Substitutions in a minibinder against ZnuC

The target was the zinc import ATP-binding protein ZnuC from Shigella dysenteriae serotype 1.

Target sequence: MTSLVSLENVSVSFGQRRVLSDVSLELKPGKILTLLGPNGAGKSTLVRVVLGLVTPDEGVIKRNGKLRIGYVPQKLYLDTTLPLTVKRFLRLRPGTHKEDILPALKRVQAGHLINAPMQKLSGGETQRVLLARALLNRPQLLVLDEPTQGVDVNGQVALYDLIDQLRRELDCGVLMVSHDLHLVMAKTDEVLCLNHHICCSGTPEVVSLHPEFISMFGPRGAEQLGIYRHHHNHRHDLQGRIVLRRGNDRS

Starting binder sequence: DEEEEFKKFFRRFLRYLLRNGDEDVREIAQYFLNKLDDDGYRFSFETFFFFLFLFEFLFREFLEEENQ

Here is the predicted structure of the unmutated complex.
């Protein structure tokens, strides 16, 4: 049960502005950790720290030295005039073998797109191609930044099912940033609520009852976590313990 | 000020790609070098970070060269 990545009390500032404060997390094989939080909470900075693209000002990062990461960014910004087919996009990744391209695309149900221009893809098609590129790294960790952005509801369900399937097949860890609470939470093992620091964490059930989560996402967000809480309403120790640590006495 | 230093850094990386990349990488690097010289081109950090991730192995080699 060795961590793929461990952040210990990580802080990041840009100039005088502290973006991340005292953040700790672990990413483990076969486990999905979902990062929630408002815009501007530092989610993108935290992702970049995990990827090794931003060095923290304080704290420790422990990483398996040979860790292979597959990254799917929130937004693919391509110049509209750049002549870039899906095939060419995947070949730009160093170490990509030509015989691996079509199988990787087929694995994400995008084999038919191999000759399509990247700029002409739908949101869902783009996300599948980015996921195929991530798989070419033979990843031990997938980092997915808003992977269903710009995808319709049916496509979002299919994409989350695909991500869960791939995670199981590869036994890879997943760090996911998402705003789609009900679809993500059905598949995730742990949730972290970020607002420059970790406001709450735990399983989806535990987090959905946390006052900080409810404050952040409202009662409707808590309901979207699939909370049918007849059982939880009768289990005061779990709610009490979490509430007392973050509850009215702290406010 | 920081943007201009960042653009200078990005140009050095693109020139590294021209020297050390294959044909496809070199074409893309030249394309962006030309775009950075275009007065109408608006540079974005999102494009830069995507570029770093796209060419991760070459970027790590570039950083080693820069630190010598």
């Amino acid at each position: 049960m060795t961590s793929l990545v461990s952040l210990e009390n990580v802080s990041v500032s840009f100039g005088q502005r502290r973006v991340l404060s005292d953040v700790s997390l672990e990413l483990k094989p076969g486990k999905i950790l979902t990062l929630l939080g408002p815009n501007g909470a530092g989610k993108s900075t935290l992702v970049r720290v995990v990827l090794g693209l931003v060095t923290p000002d304080e704290g420790v990062i422990k990483r398996n030295g040979k860790l292979r990461i597959g990254y799917v960014p929130q937004k693919l910004y391509l110049d509209t005039t750049l002549p870039l087919t899906v095939k060419r996009f995947l070949r730009l990744r160093p170490g990509t073998h030509k015989e691996d391209i079509l199988p990787a695309l087929k694995r994400v149900q995008a084999g038919h797109l191999i000759n399509a221009p990247m700029q002409k893809l739908s949101g869902g098609e783009t996300q599948r191609v980015l996921l195929a590129r991530a798989l070419l790294n033979r990843p031990q960790l997938l980092v997915l930044d808003e992977p269903t952005q710009g995808v319709d509801v049916n496509g979002q369900v299919a994409l989350y099912d695909l991500i869960d399937q791939l995670r199981r097949e590869l036994d890879c860890g997943v760090l996911m940033v998402s705003h789609d609470l009900h679809l993500v939470m059905a598949k995730t093992d742990e949730v972290l609520c970020l607002n420059h620091h970790i406001c709450c964490s735990g399983t989806p059930e535990v987090v959905s009852l946390h006052p900080e989560f409810i404050s952040m996402f409202g009662p409707r967000g808590a309901e979207q976590l699939g909370i049918y809480r007849h059982h939880h309403n009768h289990r005061h120790d779990l709610q009490g313990r979490i509430v007392l640590r973050r509850g009215n006495d702290r406010s | 000020d920081e943007e201009e230093e960042f653009k200078k850094f990005f140009r050095r990386f693109l020139r590294y790609l021209l020297r050390n990349g294959d044909e496809d990488v070199r074409e893309i690097a030249q394309y962006f070098l030309n775009k950075l010289d275009d007065d109408g081109y608006r540079f974005s950090f999102e494009t830069f970070f995507f570029f770093l991730f796209l060419f991760e192995f070459l970027f790590r080699e570039f950083l080693e060269e820069e630190n010598q």

Every structure and every effect on binding described here came from computation, and none from experiment.

1. The first mutant was D24Y+F49D+L54W. In the starting binder, D24 on helix 2 formed a salt bridge with target R88. On helix 3, F49 lay against target R48, while L54 packed on target F89 and L92 and made a backbone hydrogen bond to R133. The model rated the mutant less likely to bind, and it was dropped. It could not be placed on the target with confidence, so the separate effects of losing a charge pair, replacing a ring with an acid and enlarging a leucine stayed unknown.

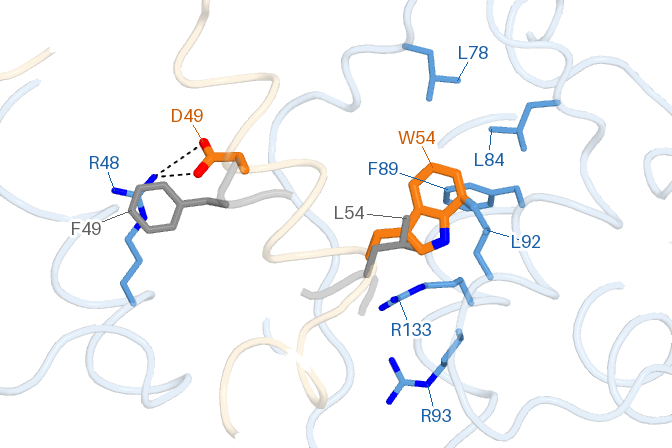
L54W and F49D are shown with target residues including R48, F89, L92 and R133, with old side chains in gray, new ones in orange and the target's residues in blue. Each close-up shows one of several predicted models, with close polar atoms joined by dashes; only those that persist from model to model count as bonds in the text.

2. F57L changed a helix 3 residue that only grazed target P94. The predicted chance of binding stayed about the same, and the starting design remained the incumbent. L57 found no lasting contact, though binder F55 now reached P94. The ring at 57 had probably contributed little.

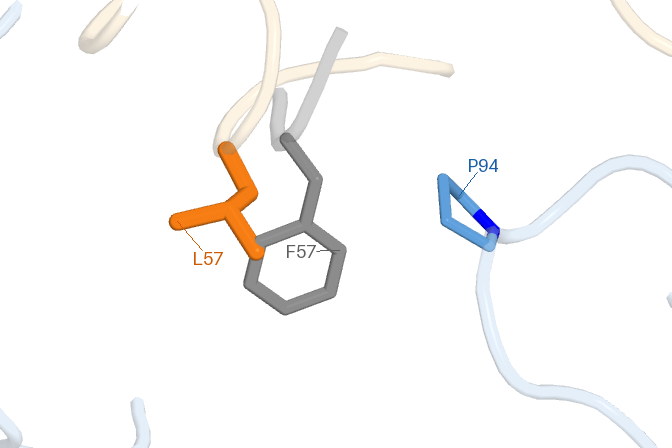
F57L is shown beside target P94.

3. E27D+Y31M altered helix 2, where E27 paired with target R88, and Y31 hydrogen-bonded to target D79 and T81 and packed on D79 and L82. By the model, this mutant was about as likely to bind as the incumbent, which stayed. D27 kept the salt bridge. M31 traded the hydrogen bonds for packing on target L82 and P83, and binder K35 lost its salt bridge to target D79. Nonpolar contact may have offset the polar losses.

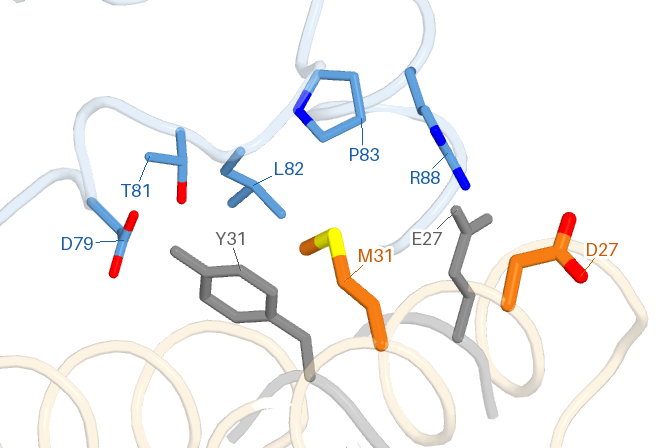
Y31M and E27D are shown with target D79, T81, L82, P83 and R88.

4. Y31W+L58I replaced the same tyrosine, which bordered target D79, T81 and L82, and a helix 3 leucine with no stable target contact. The pair was more likely to bind in the model and became the incumbent. W31 spread across target D79, T81, L82 and P83 and hydrogen-bonded to the T81 backbone, while I58 reached target P94. Binder I28 and F57 also picked up target P83 and R93, respectively. Tryptophan offers both a broad face and a hydrogen-bond donor, which plausibly suited this loop, although I58 may have shared in the gain.

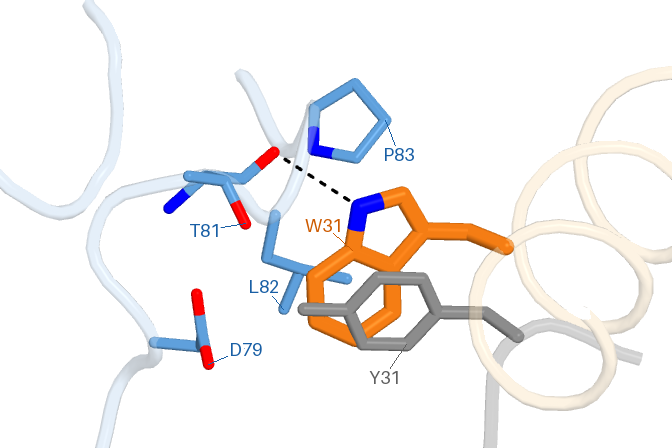
Y31W is shown against target D79, T81, L82 and P83.

5. Next came K35M+Y41F+F53L. Binder K35 and the loop residue Y41 only brushed target T81 and D79, respectively. F53, on helix 3, sat among target Y71, P73, L76, F89, L130 and R133, with a backbone hydrogen bond to R133. The model judged the mutant far less likely to bind, and it was discarded. No reliable arrangement of the complex emerged. Removing the well-enclosed ring at 53 seemed the likeliest cause, but it was not tested alone.

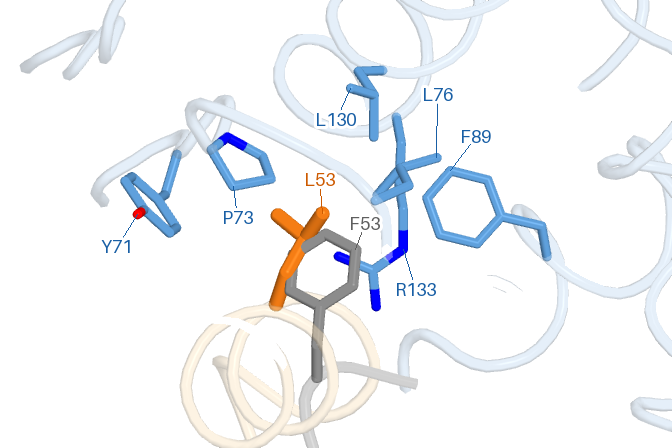
F53L is shown among target Y71, P73, L76, F89, L130 and R133.

6. F57D+I58Y+F59Y rewrote a stretch of helix 3. F57 had been resting on target R93, P94 and N137, I58 touched P94, and F59 had no consistent partner. Binding became more likely, by the model, and the mutant took over as incumbent. D57 and the unchanged binder E56 both formed salt bridges with target R93. D57 and Y58 packed on P94, Y59 skimmed target L53, and binder I28 lost target L92. Acids around the arginine offered a reasonable explanation, though the tyrosines could also have helped.

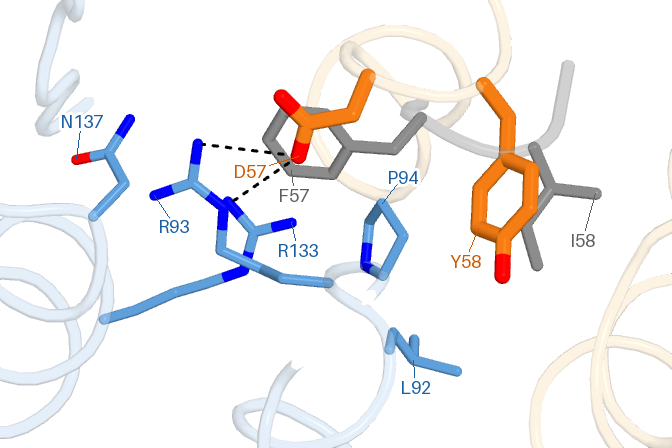
F57D and I58Y are shown near target L92, R93, P94, R133 and N137.

7. In E46R+F53V, the old glutamate on helix 3 lay against target Y77, and the old phenylalanine filled the pocket lined by target Y71, P73, L76, F89, L130 and R133. This mutant came out less likely to bind in the model and was set aside. R46 still touched Y77, but V53 retained only Y71 and the backbone bond to R133. Valine was probably too small for the pocket, as leucine may have been, although the charge reversal at 46 could have added to the loss.

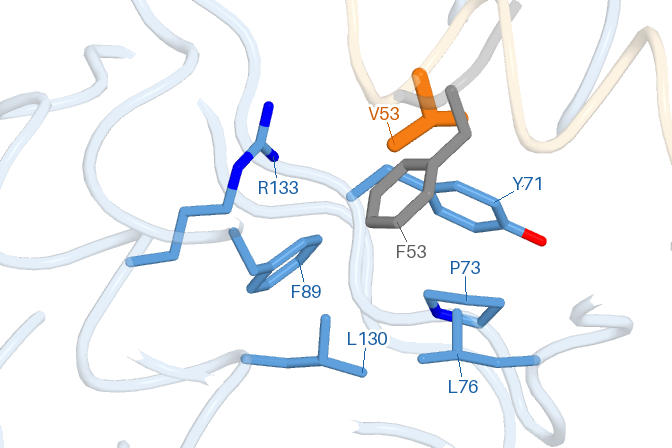
F53V is shown with target Y71, P73, L76, F89, L130 and R133.

8. E27D+F55Q shortened the acid paired with target R88 and replaced a helix 3 ring that packed on target L92. The modelled likelihood of binding fell sharply, so the incumbent stood. D27 preserved the salt bridge, and Q55 hydrogen-bonded to the L92 backbone in place of packing. Contacts shifted elsewhere too, with binder F53 losing target L76. Since E27D had been tolerated in mutant 3, suspicion fell on F55Q, whose polar amide probably made a poor cover for a leucine.

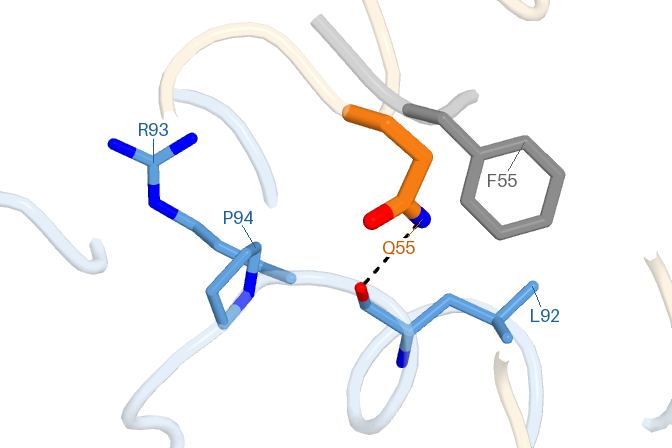
F55Q is shown beside target L92, R93 and P94.

9. E27I, on its own, removed the glutamate that formed a salt bridge with target R88. The model found the mutant more likely to bind, making it the new incumbent. I27 packed on R88, and neighbouring binder I28 gained target L84. Arginine has a hydrocarbon stem below its charged tip, and covering it was apparently worth more than the charge pair that either acid had provided.

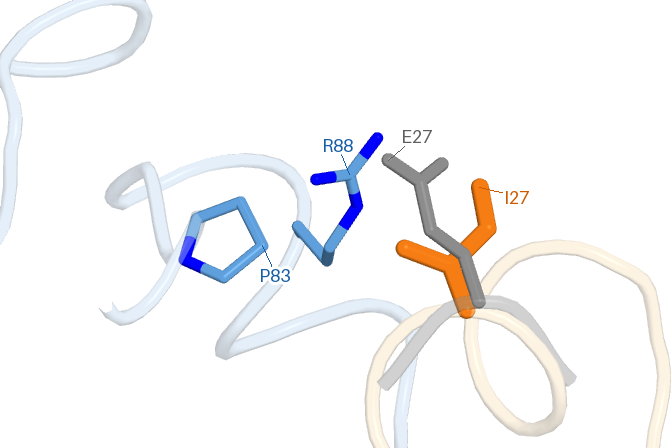
E27I is shown with target P83 and R88.

10. V25I added a methylene to a helix 2 valine that touched target L92. Binding was predicted to be less likely, and valine was kept. I25 still packed on L92, while binder F53 gained packing on target R133 and binder F50 lost target Y77. The extra bulk may have nudged the helices, but the contacts gave no clear explanation.

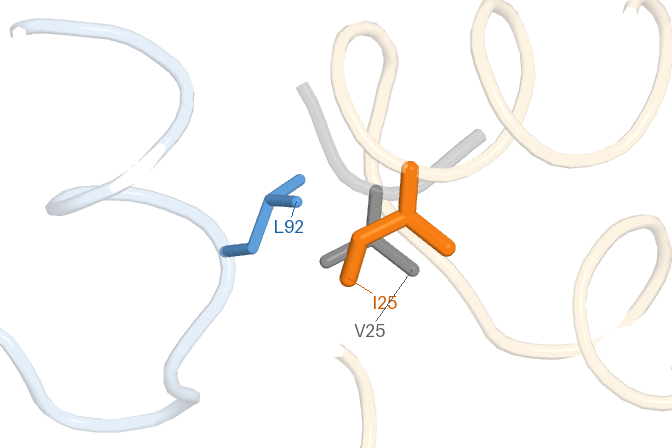
V25I is shown next to target L92.

11. L54W+E56I changed two helix 3 residues. L54 packed on target F89 and L92 and bonded through the backbone to R133, and E56 paired with target R93. The mutant was less likely to bind, by the model, and was not retained. W54 kept F89 and the backbone bond and reached target L76, L78, L82 and L84, but left L92. Binder F50 and F53 lost target L78 and L76, respectively, and I56 hardly met the target. The tryptophan may have displaced its neighbours, and the lost salt bridge may also have mattered.

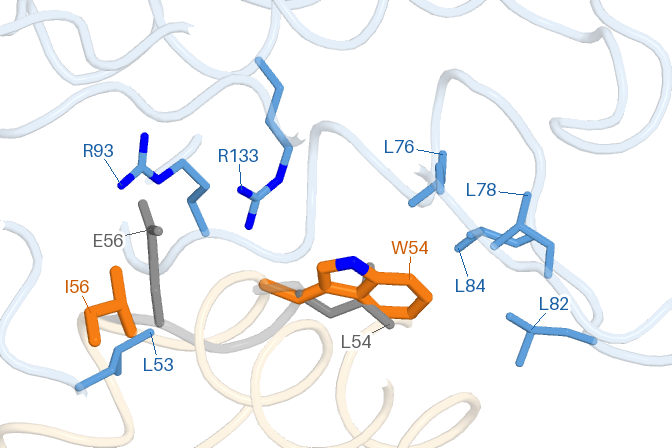
L54W and E56I are shown with target L53, L76, L78, L82, L84, R93 and R133.

12. V25F+L52S replaced the valine against target L92 and a helix 3 leucine in marginal contact with target L53. The model gave it a lower chance of binding, leaving the incumbent in place. F25 extended to target R93 and P94, and S52 remained marginal. The binder shifted on the target: its I28 lost target L84, and its E46 and F50 lost target Y77. As with isoleucine, a larger residue at 25 may have disturbed the fit, though L52S was not separately assessed.

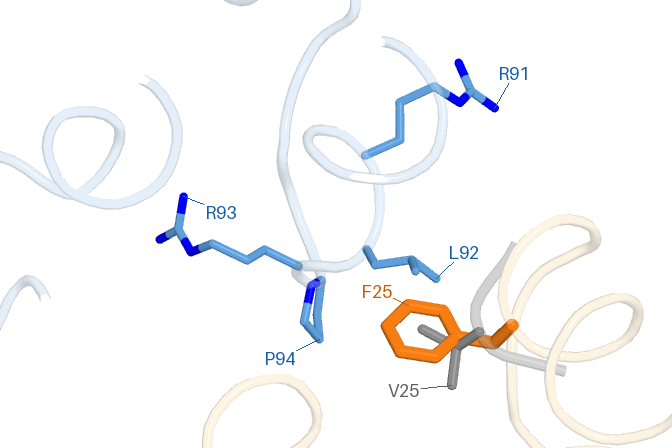
V25F is shown with target R91, L92, R93 and P94.

13. V25E+L63M again changed the valine on target L92, along with a helix 3 leucine that lightly touched target G52. It proved less likely to bind in the model and was rejected. E25 stayed on L92, and M63 had no persistent contact. The binder moved again, its I28 leaving target L84 and its F50 leaving target Y77 and L78. A longer, charged side chain beside a leucine was a plausible liability.

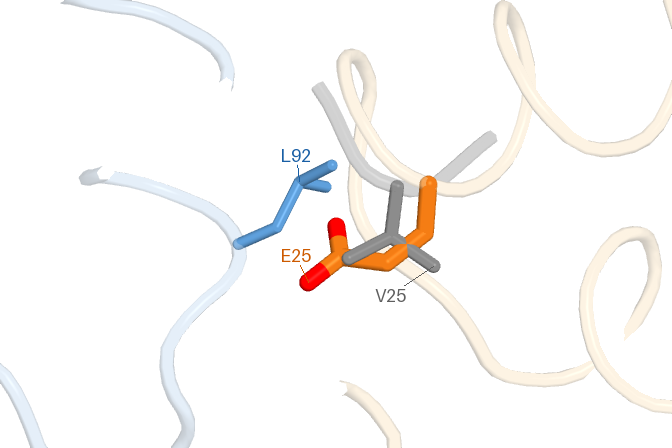
V25E is shown against target L92.

14. F49W+F50T altered adjacent rings on helix 3. F49 leaned on target R48, and F50 on target L76, Y77, L78 and L82. By the model, this mutant was more likely to bind, and it replaced the incumbent. W49 covered target R48, L53 and V54. T50 kept L76 and Y77 and added a hydrogen bond to the Y77 backbone. Binder Y41 also hydrogen-bonded to target D79, and binder L54 gained target L84. Wider packing at 49 and a small polar residue facing the loop backbone could both have contributed.

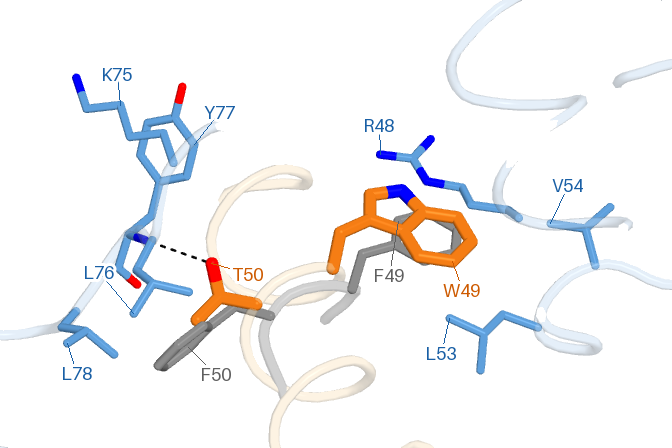
F50T and F49W are shown with target residues including R48, L53, V54, L76 and Y77.

15. F6M+F32Y changed a helix 1 residue with no regular target contact and a helix 2 residue at the fringe of target L82. The model saw essentially no change in the likelihood of binding, and the incumbent was kept. M6 found no partner, and Y32 packed on L82. Binder E56 gained a salt bridge to target R133 but lost target Y71. These peripheral changes may simply have balanced out.

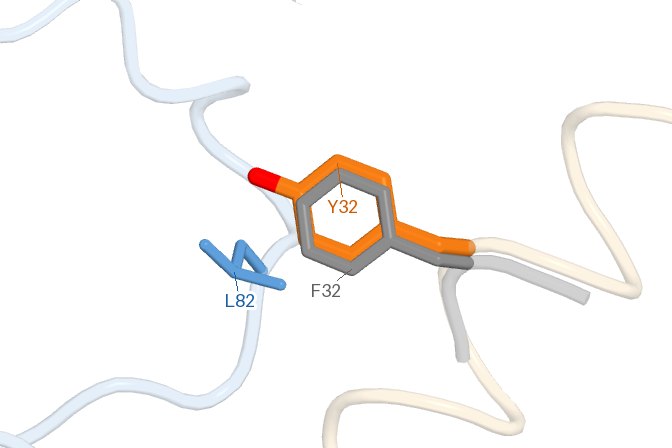
F32Y is shown beside target L82.

16. Y41L+L63F replaced the loop tyrosine that packed on and hydrogen-bonded to target D79, and the leucine that skirted target G52. The predicted odds of binding dropped, and the mutant was abandoned. Neither new residue held a contact, and binder E56 lost target Y71. Leucine has no hydroxyl to offer an aspartate, which probably accounted for part of the decline.

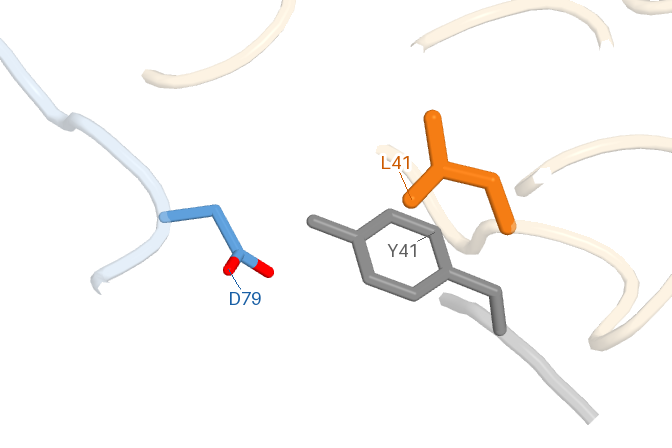
Y41L is shown near target D79.

17. W49Y+L54F+Y58F changed helix 3, where W49 covered target R48, L53 and V54, L54 packed on target L84, F89 and L92, and Y58 rested on target P94. The model ranked it less likely to bind, so the incumbent held. Y49 had no dependable contact. F54 added target L78 and L82 and kept the backbone bond to R133, while F58 stayed on P94. The loss at 49 was the most visible suspect, although an aromatic at 54 had once more appeared in a poorer mutant.

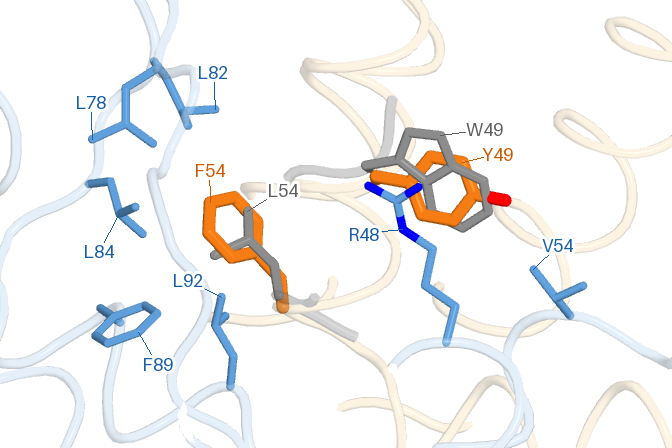
L54F and W49Y are shown with target R48, V54, L78, L82, L84, F89 and L92.

The best design overall was mutant 14, which carried E27I+Y31W+F49W+F50T+F57D+L58Y+F59Y relative to the start. By the model it was far more likely to bind than the starting design, and its interface was predicted with confidence.

Final binder sequence: DEEEEFKKFFRRFLRYLLRNGDEDVRIIAQWFLNKLDDDGYRFSFETFWTFLFLFEDYYREFLEEENQ

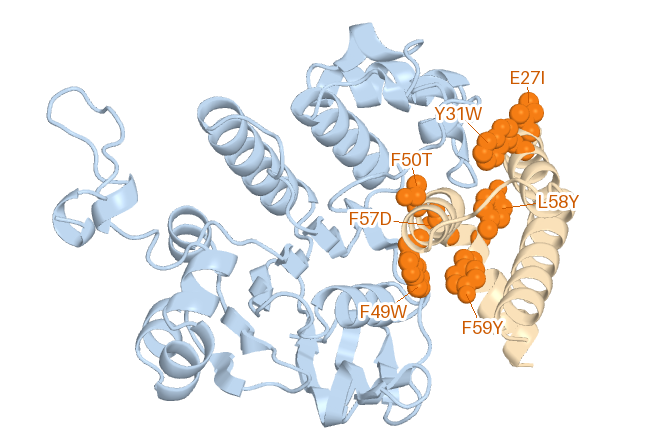
The final complex is shown with the target in pale blue, the binder in pale orange and the side chains that differ from the start as orange spheres.

The predictions favored a nonpolar centre on binder helix 3: phenylalanine at 53 in the pocket around target Y71, L76, F89 and L130, leucine at 54 against target F89 and L92, and phenylalanine at 55 over L92. On helix 2, they favored a compact valine at 25 and isoleucine at 27 on target R88, beside binder I28. The best design also had broad tryptophans at 31 and 49, covering the target's D79 to P83 loop and its R48, L53 and V54 patch.

Polar groups sat where they had specific partners. Binder Y41 met target D79, binder T50 met the target Y77 backbone, binder D22 and D24 paired with target R91 (D24 also with R88), and binder E56 and D57 paired with target R93.

The predictions argued against enlarging 25, shrinking 53, placing an aromatic at 54, making 55 polar, or giving up W49 or the hydroxyl at 41. Only E27I and V25I isolated a gain or a loss, so the other preferences were inferred from combined substitutions. A side chain that reached more of the target did not reliably improve predicted binding, particularly when its neighbours lost their own contacts.